Student: The target is a bacterial DUF892 family protein, with this sequence: MHDRHREHGPEKSAEAVSGIVKLRKMAEHWISHNEEHARAYRLWASRAREAGCEEPGEILEEIASEIAEQNERFMKIIHIIDSADRAD

The starting nanobody is: QVQLVESGGGLVQPGGRLRLSCAASGFDFPRYGMQWYRQSPGTERELVAAINLIGDKADYGDSVKGRFTISRDNAKTTVYLEMNSLKPEDTATYYCSADVGRRQYWGRGTQVTVSS

Predicted structure:
Amino acid sequence: MHDRHREHGPEKSAEAVSGIVKLRKMAEHWISHNEEHARAYRLWASRAREAGCEEPGEILEEIASEIAEQNERFMKIIHIIDSADRAD
Amino acid sequence: QVQLVESGGGLVQPGGRLRLSCAASGFDFPRYGMQWYRQSPGTERELVAAINLIGDKADYGDSVKGRFTISRDNAKTTVYLEMNSLKPEDTATYYCSADVGRRQYWGRGTQVTVSS
């Protein structure tokens, strides 16, 4: 028996929709959390430079910049999810 | 293209107040943390303040904590630095900064001079 819902594909299950909504929320959370870490690394980079530890300070600034780039990837996840919702 | 333009610097007396602004363009401003740095001749640059994406959490350099307040207006794509109880030691060029696409962008800076 061919079910019309099978051929057209049913709308996403309640579990799948819940998972996508949760992923979007987690990505927002990860962005916020990563920003907190990046801020801490910039603060400690500044403190390291003041204490004469120039190279550790430079490394901490680099880590903060890498976190900012990582967050751009999380923003891409959110954009993809939002675009799929608009297409529906 | 990312642009950061600081304004609001000037000459003030010790104990005075000043408010700096940084107009940002060329990137999705509400998605990025923002920072203020300062540098005096003969010194290394120093973190003054940093603010998160939505503006509800901030960190301050040890020498300015309790006197300076960073804030942002995401609708105006602008970050601010409210400076109170200014001291001669606060004399510096103040720079707005953001990390966008693995690059740290800087404005040209605005001069703050605290002197009698």

Tutor: All structures and binding effects discussed here are computed predictions rather than measurements.

Student: The first trial pairs Y32W with G101V, numbering sequentially along each chain. Binder Tyr32 in CDR1 lies against target Glu72 and hydrogen-bonds to it, as does the backbone of Gly101 in CDR3. Rate the pair: helps, hurts, or neutral?

Tutor: It hurts predicted binding badly, leaving no reliable pose. Tryptophan lacks tyrosine's hydroxyl, and valine restricts the backbone, so either mutation could disturb the hold on Glu72. The starting design remains the parent, our best so far.

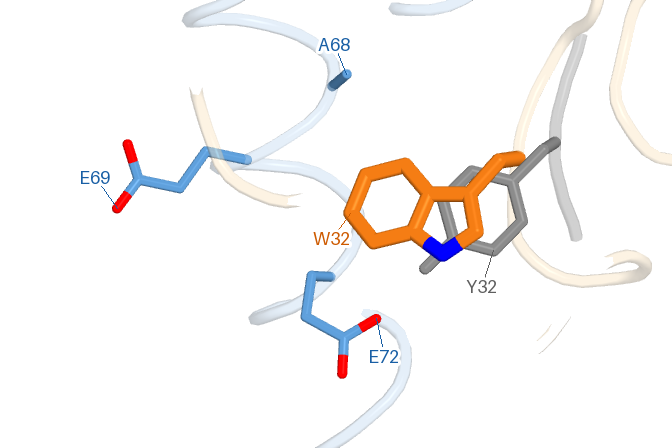
Y32W near target Ala68, Glu69 and Glu72, with the old side chain gray, the new one orange and target residues blue. Here and below, any dashes link polar atoms that lie close in one sampled model; only those that persist from model to model count as bonds in the text.

Student: Binder Arg102 in CDR3 forms a salt bridge with target Glu69. How does R102G affect recognition?

Tutor: Predicted recognition improves, and this becomes the parent. Gly102 only grazes Glu69 and Glu72, and binder Asp99 loses touch with target Ser65. However, binder Arg31 gains a salt bridge to target Glu28, and Tyr32 meets target Met75. A more flexible loop may let the binder settle differently.

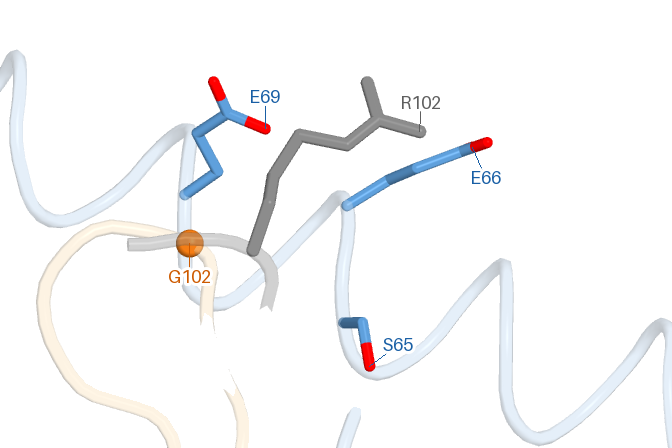
R102G with target Ser65, Glu66 and Glu69.

Student: Binder Asn52 in CDR2 now just brushes target Glu35 and Arg39. Is N52K likely to hurt the interaction?

Tutor: Yes, severely: the prediction finds no dependable pose. Lysine might seem suited to Glu35, but its long, positive side chain may be crowded or repelled by Arg39.

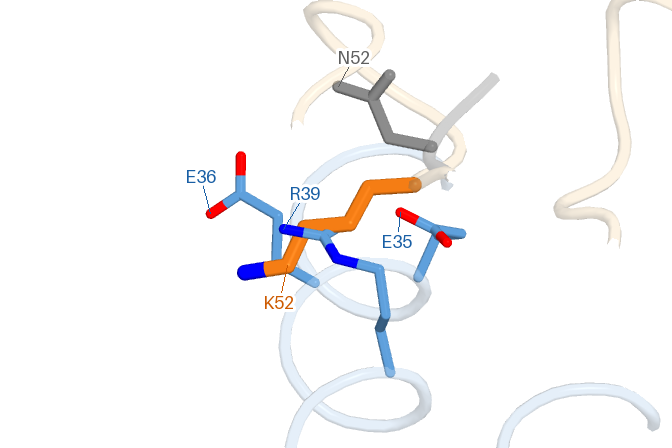
N52K laid onto the parent's pose, with target Glu35, Glu36 and Arg39.

Student: Also in CDR2, Leu53 rests on target Glu35, while Asp59 salt-bridges target Arg39 and touches Leu43. Would L53F with D59P be an upgrade?

Tutor: No, a large predicted downgrade, with no trustworthy complex. Proline removes the charge facing Arg39 and constrains the backbone, but the phenylalanine could also contribute.

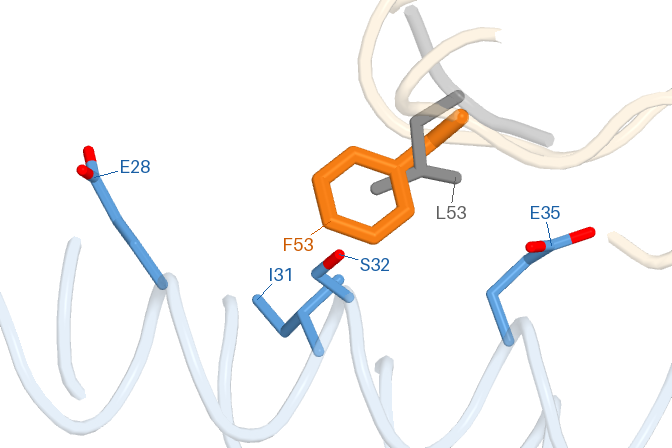
L53F laid onto the parent's pose, with target Glu28, Ile31, Ser32 and Glu35.

Student: Is D59N alone, at that same partner of target Arg39, predicted to bind more strongly?

Tutor: No, it appears to bind far more weakly, again without a settled pose. Asparagine is nearly the same shape as aspartate but neutral, which suggests that the negative charge matters.

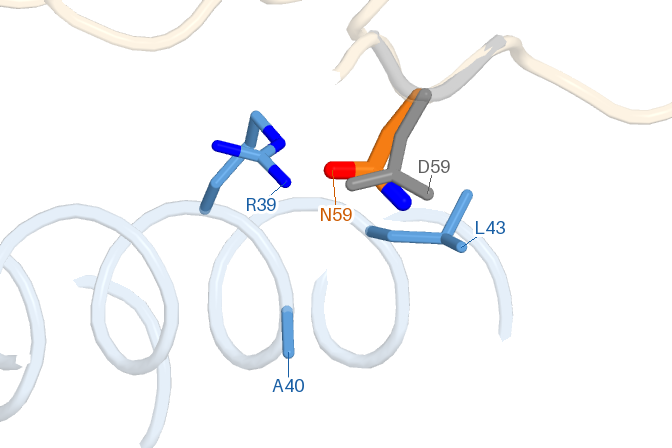
D59N laid onto the parent's pose, with target Arg39, Ala40 and Leu43.

Student: Next door, binder Ala58 hardly reaches target Arg39. Rate A58P: helps, hurts, or neutral?

Tutor: It hurts greatly in the prediction, and no convincing pose emerges. So faint a contact cannot explain that; proline may distort the strand carrying Asp59.

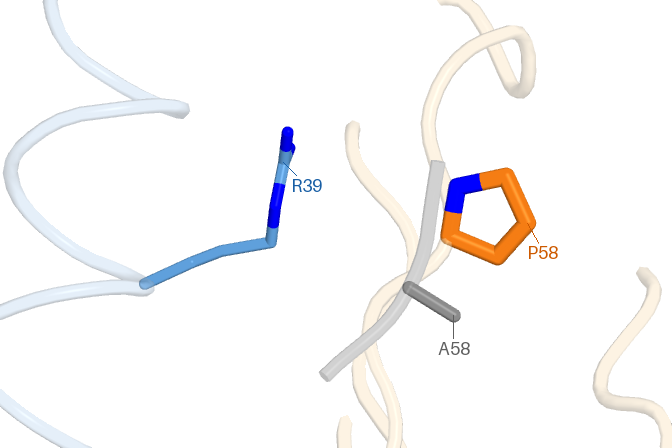
A58P with target Arg39.

Student: Binder Gly33 in CDR1 makes only glancing contact with target Glu35. What does G33I do to recognition?

Tutor: Modelled recognition suffers sharply, with no clear binding arrangement. A bulky, branched, greasy side chain probably fits poorly so close to the charged helix surface.

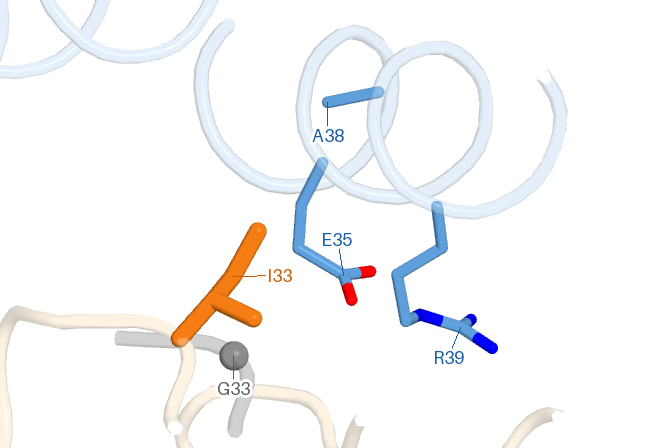
G33I with target Glu35, Ala38 and Arg39.

Student: Back to binder Leu53, which leans on target Glu35. Is L53R likely to hurt?

Tutor: No, it is predicted to help, and it joins the parent. Arg53 forms salt bridges with target Glu28 and Glu35, lies against Ile31, and adds a backbone hydrogen bond with Glu35. Binder Arg31 gives up its bridge to Glu28, while Asp99 regains its hydrogen bond to target Ser65. A long, positive side chain seems to suit this acidic patch.

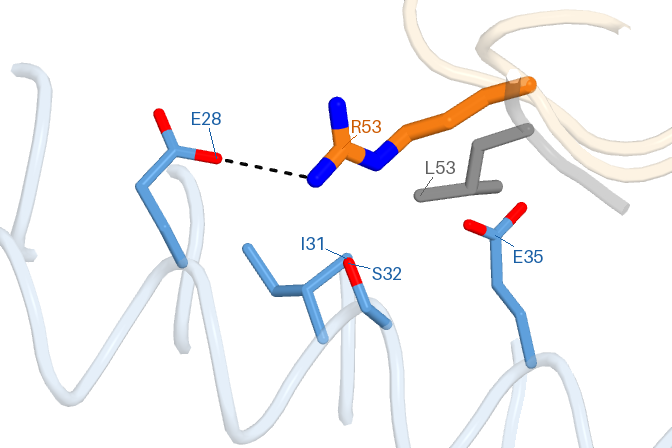
L53R with target Glu28, Ile31, Ser32 and Glu35.

Student: Binder Ile51 in CDR2 only skims target Arg39. Would swapping in I51T be an upgrade?

Tutor: No, more of a wash in the prediction, so Ile51 stays. Threonine is just as marginal a neighbor to Arg39, which suggests little direct role in binding here.

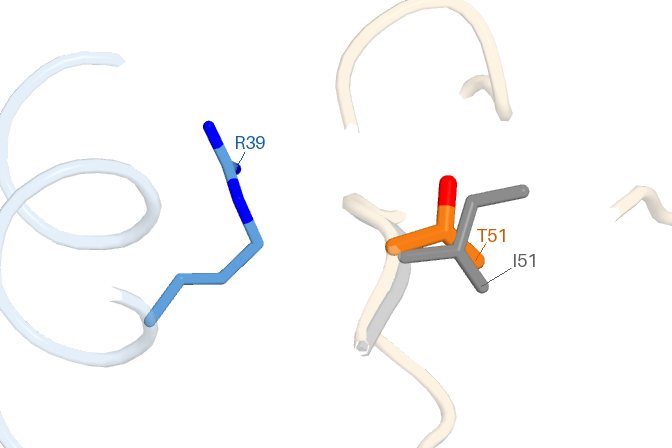
I51T with target Arg39.

Student: Binder Ala58 still sits at the fringe of target Arg39. Is A58P predicted to bind more strongly now that the parent carries Arg53?

Tutor: No, it again appears far weaker. Pro58 has no consistent target contact, although binder Lys57 gains a backbone hydrogen bond with Arg39. Failure in both parents points to a backbone that tolerates proline poorly.

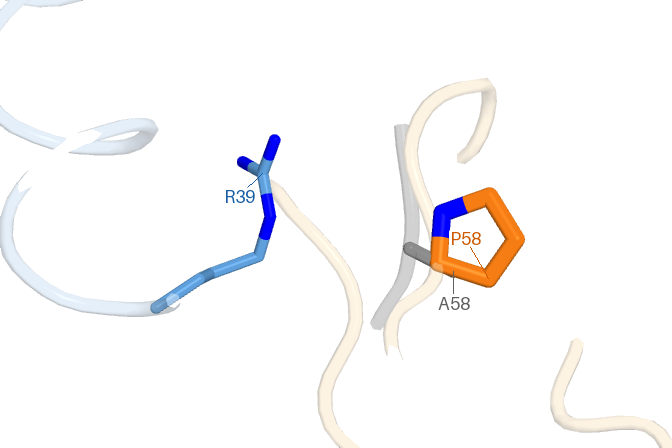
A58P in the Arg53 parent, with target Arg39.

Student: Binder Asp59 still holds its salt bridge to target Arg39. Rate D59Q: helps, hurts, or neutral?

Tutor: It hurts heavily, by prediction. Gln59 lies against target Arg39 and Leu43, but the salt bridge is gone. As with asparagine, a neutral amide seems unable to replace the charge.

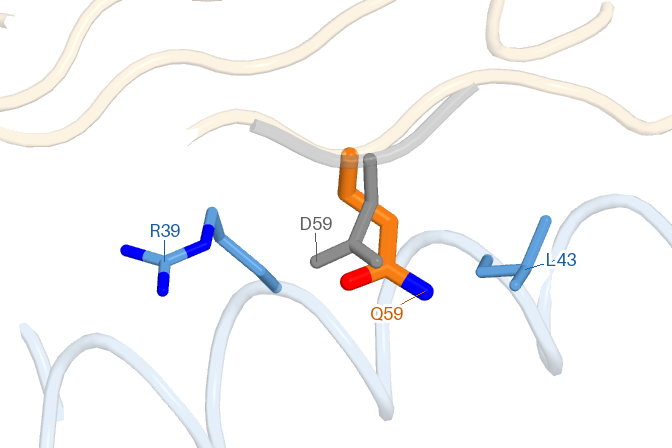
D59Q with target Arg39 and Leu43.

Student: Binder Gln35 in CDR1 rests against target Arg42, and Asn52 against target Glu35. How do Q35Y and N52F together affect recognition?

Tutor: Predicted recognition suffers greatly, and the pose becomes unreliable. Lysine also fared badly at 52, so crowding there is plausible, but this trial cannot separate the two mutations.

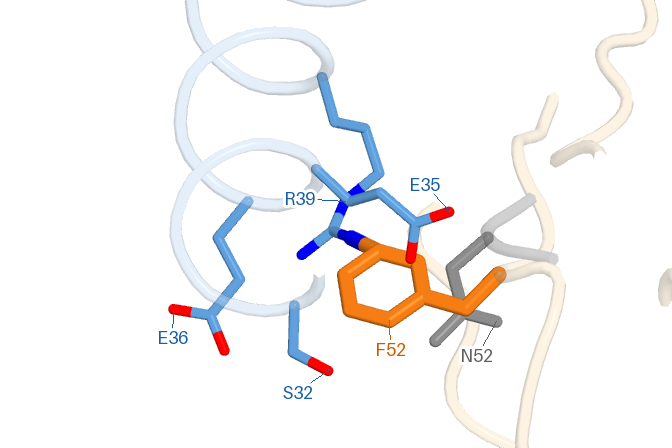
N52F with target Ser32, Glu35, Glu36 and Arg39.

Student: Binder Gly102 lightly touches target Glu69 and Glu72. Is G102S likely to hurt the interaction?

Tutor: Yes, it is expected to, so glycine stays. Serine only brushes Glu69 and gains no bond. Since glycine outdoes both arginine and serine, the loop may benefit from its backbone freedom.

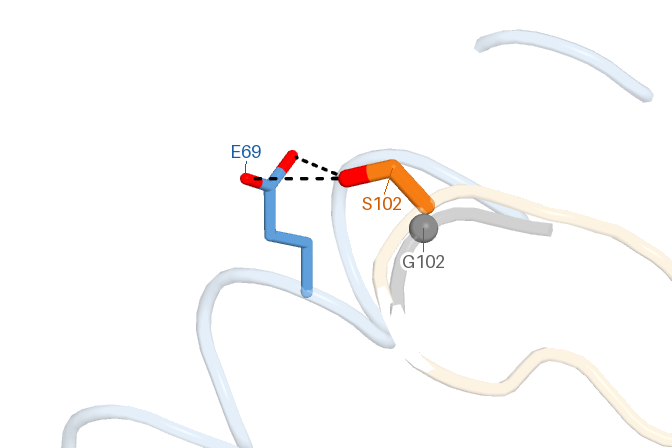
G102S with target Glu69.

Student: Suppose Q35W alone replaces the binder glutamine lying against target Arg42. Is that an upgrade?

Tutor: Yes, a predicted upgrade, and the new parent. Trp35 spreads across target Ala38, Arg39 and Arg42. In the framework, Tyr37 gains a hydrogen bond to Arg42, while Leu47 loses its backbone bond with target Ser46. The broad ring probably covers the space over the small alanine and the arginines' hydrocarbon stems.

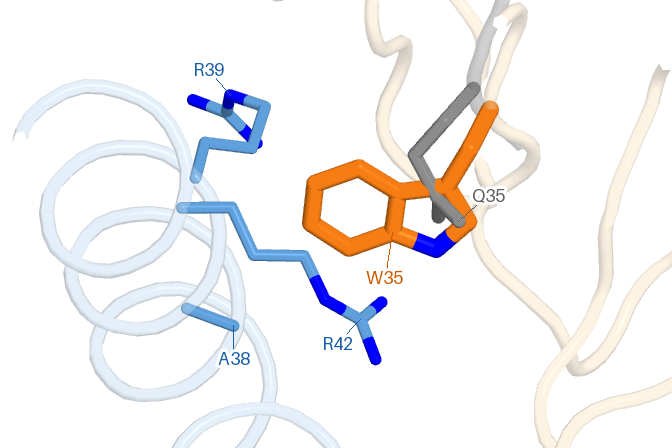
Q35W with target Ala38, Arg39 and Arg42.

Student: In CDR1, Arg31 lies on target Met75 and Gly33 scarcely meets target Glu35. Is the variant with R31I and G33S predicted to bind more strongly?

Tutor: Yes, it appears to, and both mutations carry forward. Ile31 keeps the Met75 contact with a nonpolar side chain, and Ser33 hydrogen-bonds to Glu35. Binder Arg53 shifts toward Met75, losing its Glu35 salt bridge and its contact with the target's Ile31. Serine may fit at 33 where isoleucine could not, though neither mutation can be credited alone.

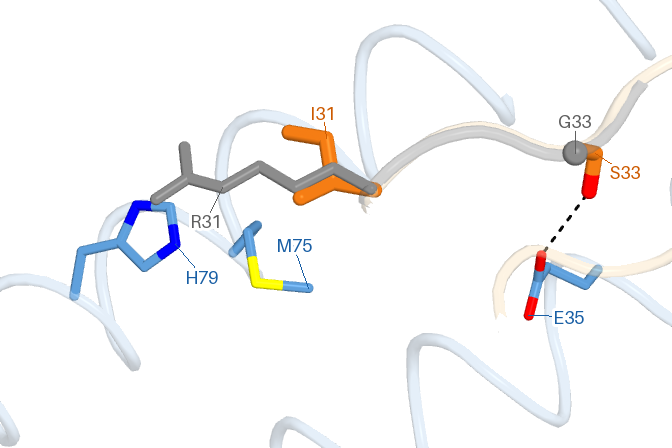
R31I and G33S with target Glu35, Met75 and His79.

Student: Binder Asp99 in CDR3 salt-bridges target Arg42, hydrogen-bonds to Ser65 and touches Ala68. Rate D99G: helps, hurts, or neutral?

Tutor: It hurts the prediction drastically, leaving no credible pose. Glycine removes a side chain that links separate helical stretches of the target, so Asp99 looks like an anchor.

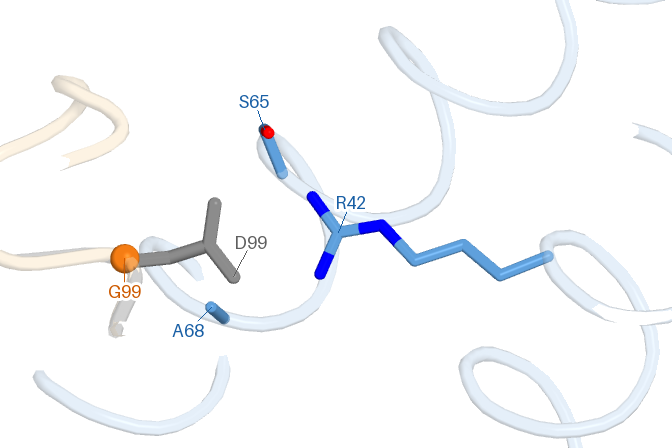
D99G laid onto the parent's pose, with target Arg42, Ser65 and Ala68.

Student: Binder Trp35 covers target Ala38, Arg39 and Arg42. What does reverting it with W35Q do to recognition?

Tutor: Computed recognition suffers, so tryptophan stays. Glutamine reaches only Arg42. Binder Tyr37 loses its bond to that arginine and Asp99 its contact with target Ala68, though Leu47 recovers its bond with target Ser46. This supports the value of the ring's wider coverage.

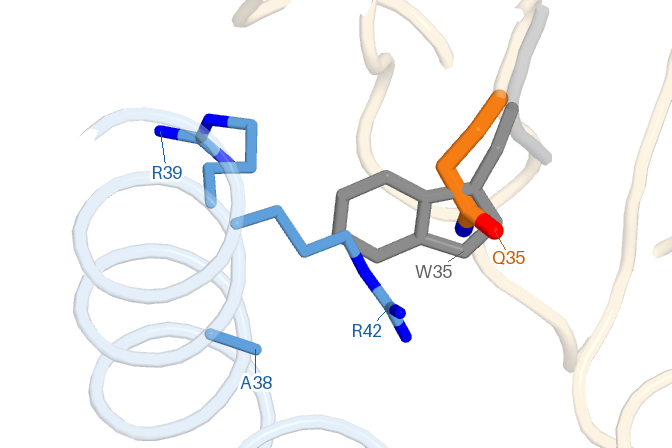
W35Q with target Ala38, Arg39 and Arg42.

Student: Binder Arg53 lies against target Glu35 and Met75, with a backbone hydrogen bond to Glu35. Is R53Y likely to hurt?

Tutor: Yes, it is predicted to. Tyrosine keeps those contacts and adds the target's Ile31, so the contacts don't explain the loss. Arginine's charge may help near this acidic patch even without a steady salt bridge.

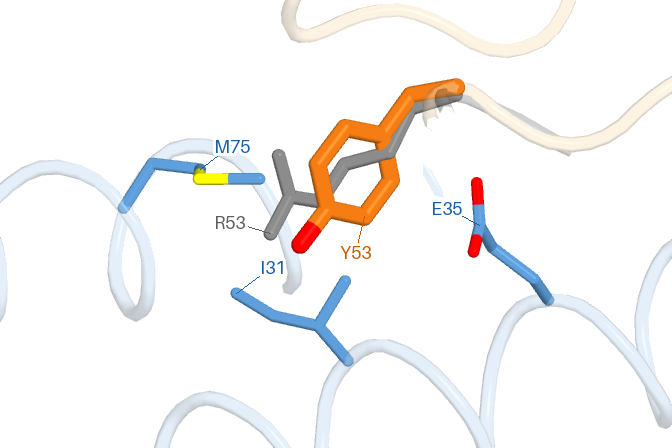
R53Y with target Ile31, Glu35 and Met75.

Student: Which design comes out best overall?

Tutor: The one carrying R31I, G33S, Q35W, L53R and R102G. Its predicted binding is far better than the starting design's, with a confidently modelled interface. Its sequence is: QVQLVESGGGLVQPGGRLRLSCAASGFDFPIYSMWWYRQSPGTERELVAAINRIGDKADYGDSVKGRFTISRDNAKTTVYLEMNSLKPEDTATYYCSADVGGRQYWGRGTQVTVSS

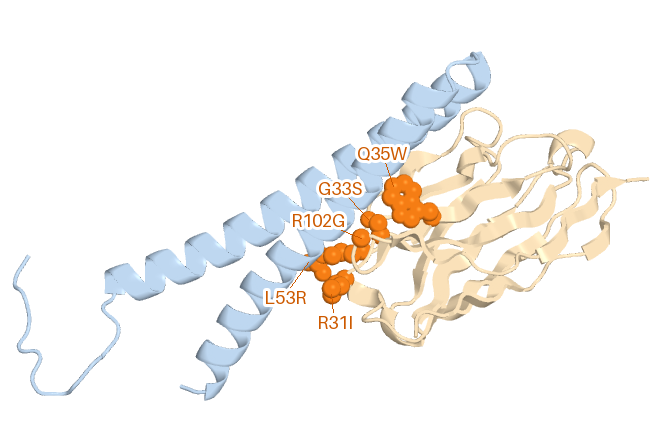
The final complex, with the target pale blue, the binder pale orange and side chains that differ from the start as orange spheres.

Student: What does this target want from a binder?

Tutor: The predictions favor acidic side chains facing the target's arginines: binder Asp59 at Arg39 and Asp99 at Arg42, with framework Asp62 also pairing with Arg47. They favor a broad aromatic, Trp35, over target Ala38 and the neighboring arginines, alongside binder Tyr37 bonding to target Arg42 and Glu61.

Around target Glu35 and Met75, they favor a long, positive side chain at binder position 53 and, as a pair, nonpolar Ile31 with small, polar Ser33. Binder Tyr32 and Gly101 hold target Glu72, and position 102 does best as glycine.

They disfavor removing the charge at binder positions 59 or 99, placing proline at 58, and putting bulky side chains at 33 or, probably, 52. An extra contact, even a salt bridge, does not guarantee better predicted binding.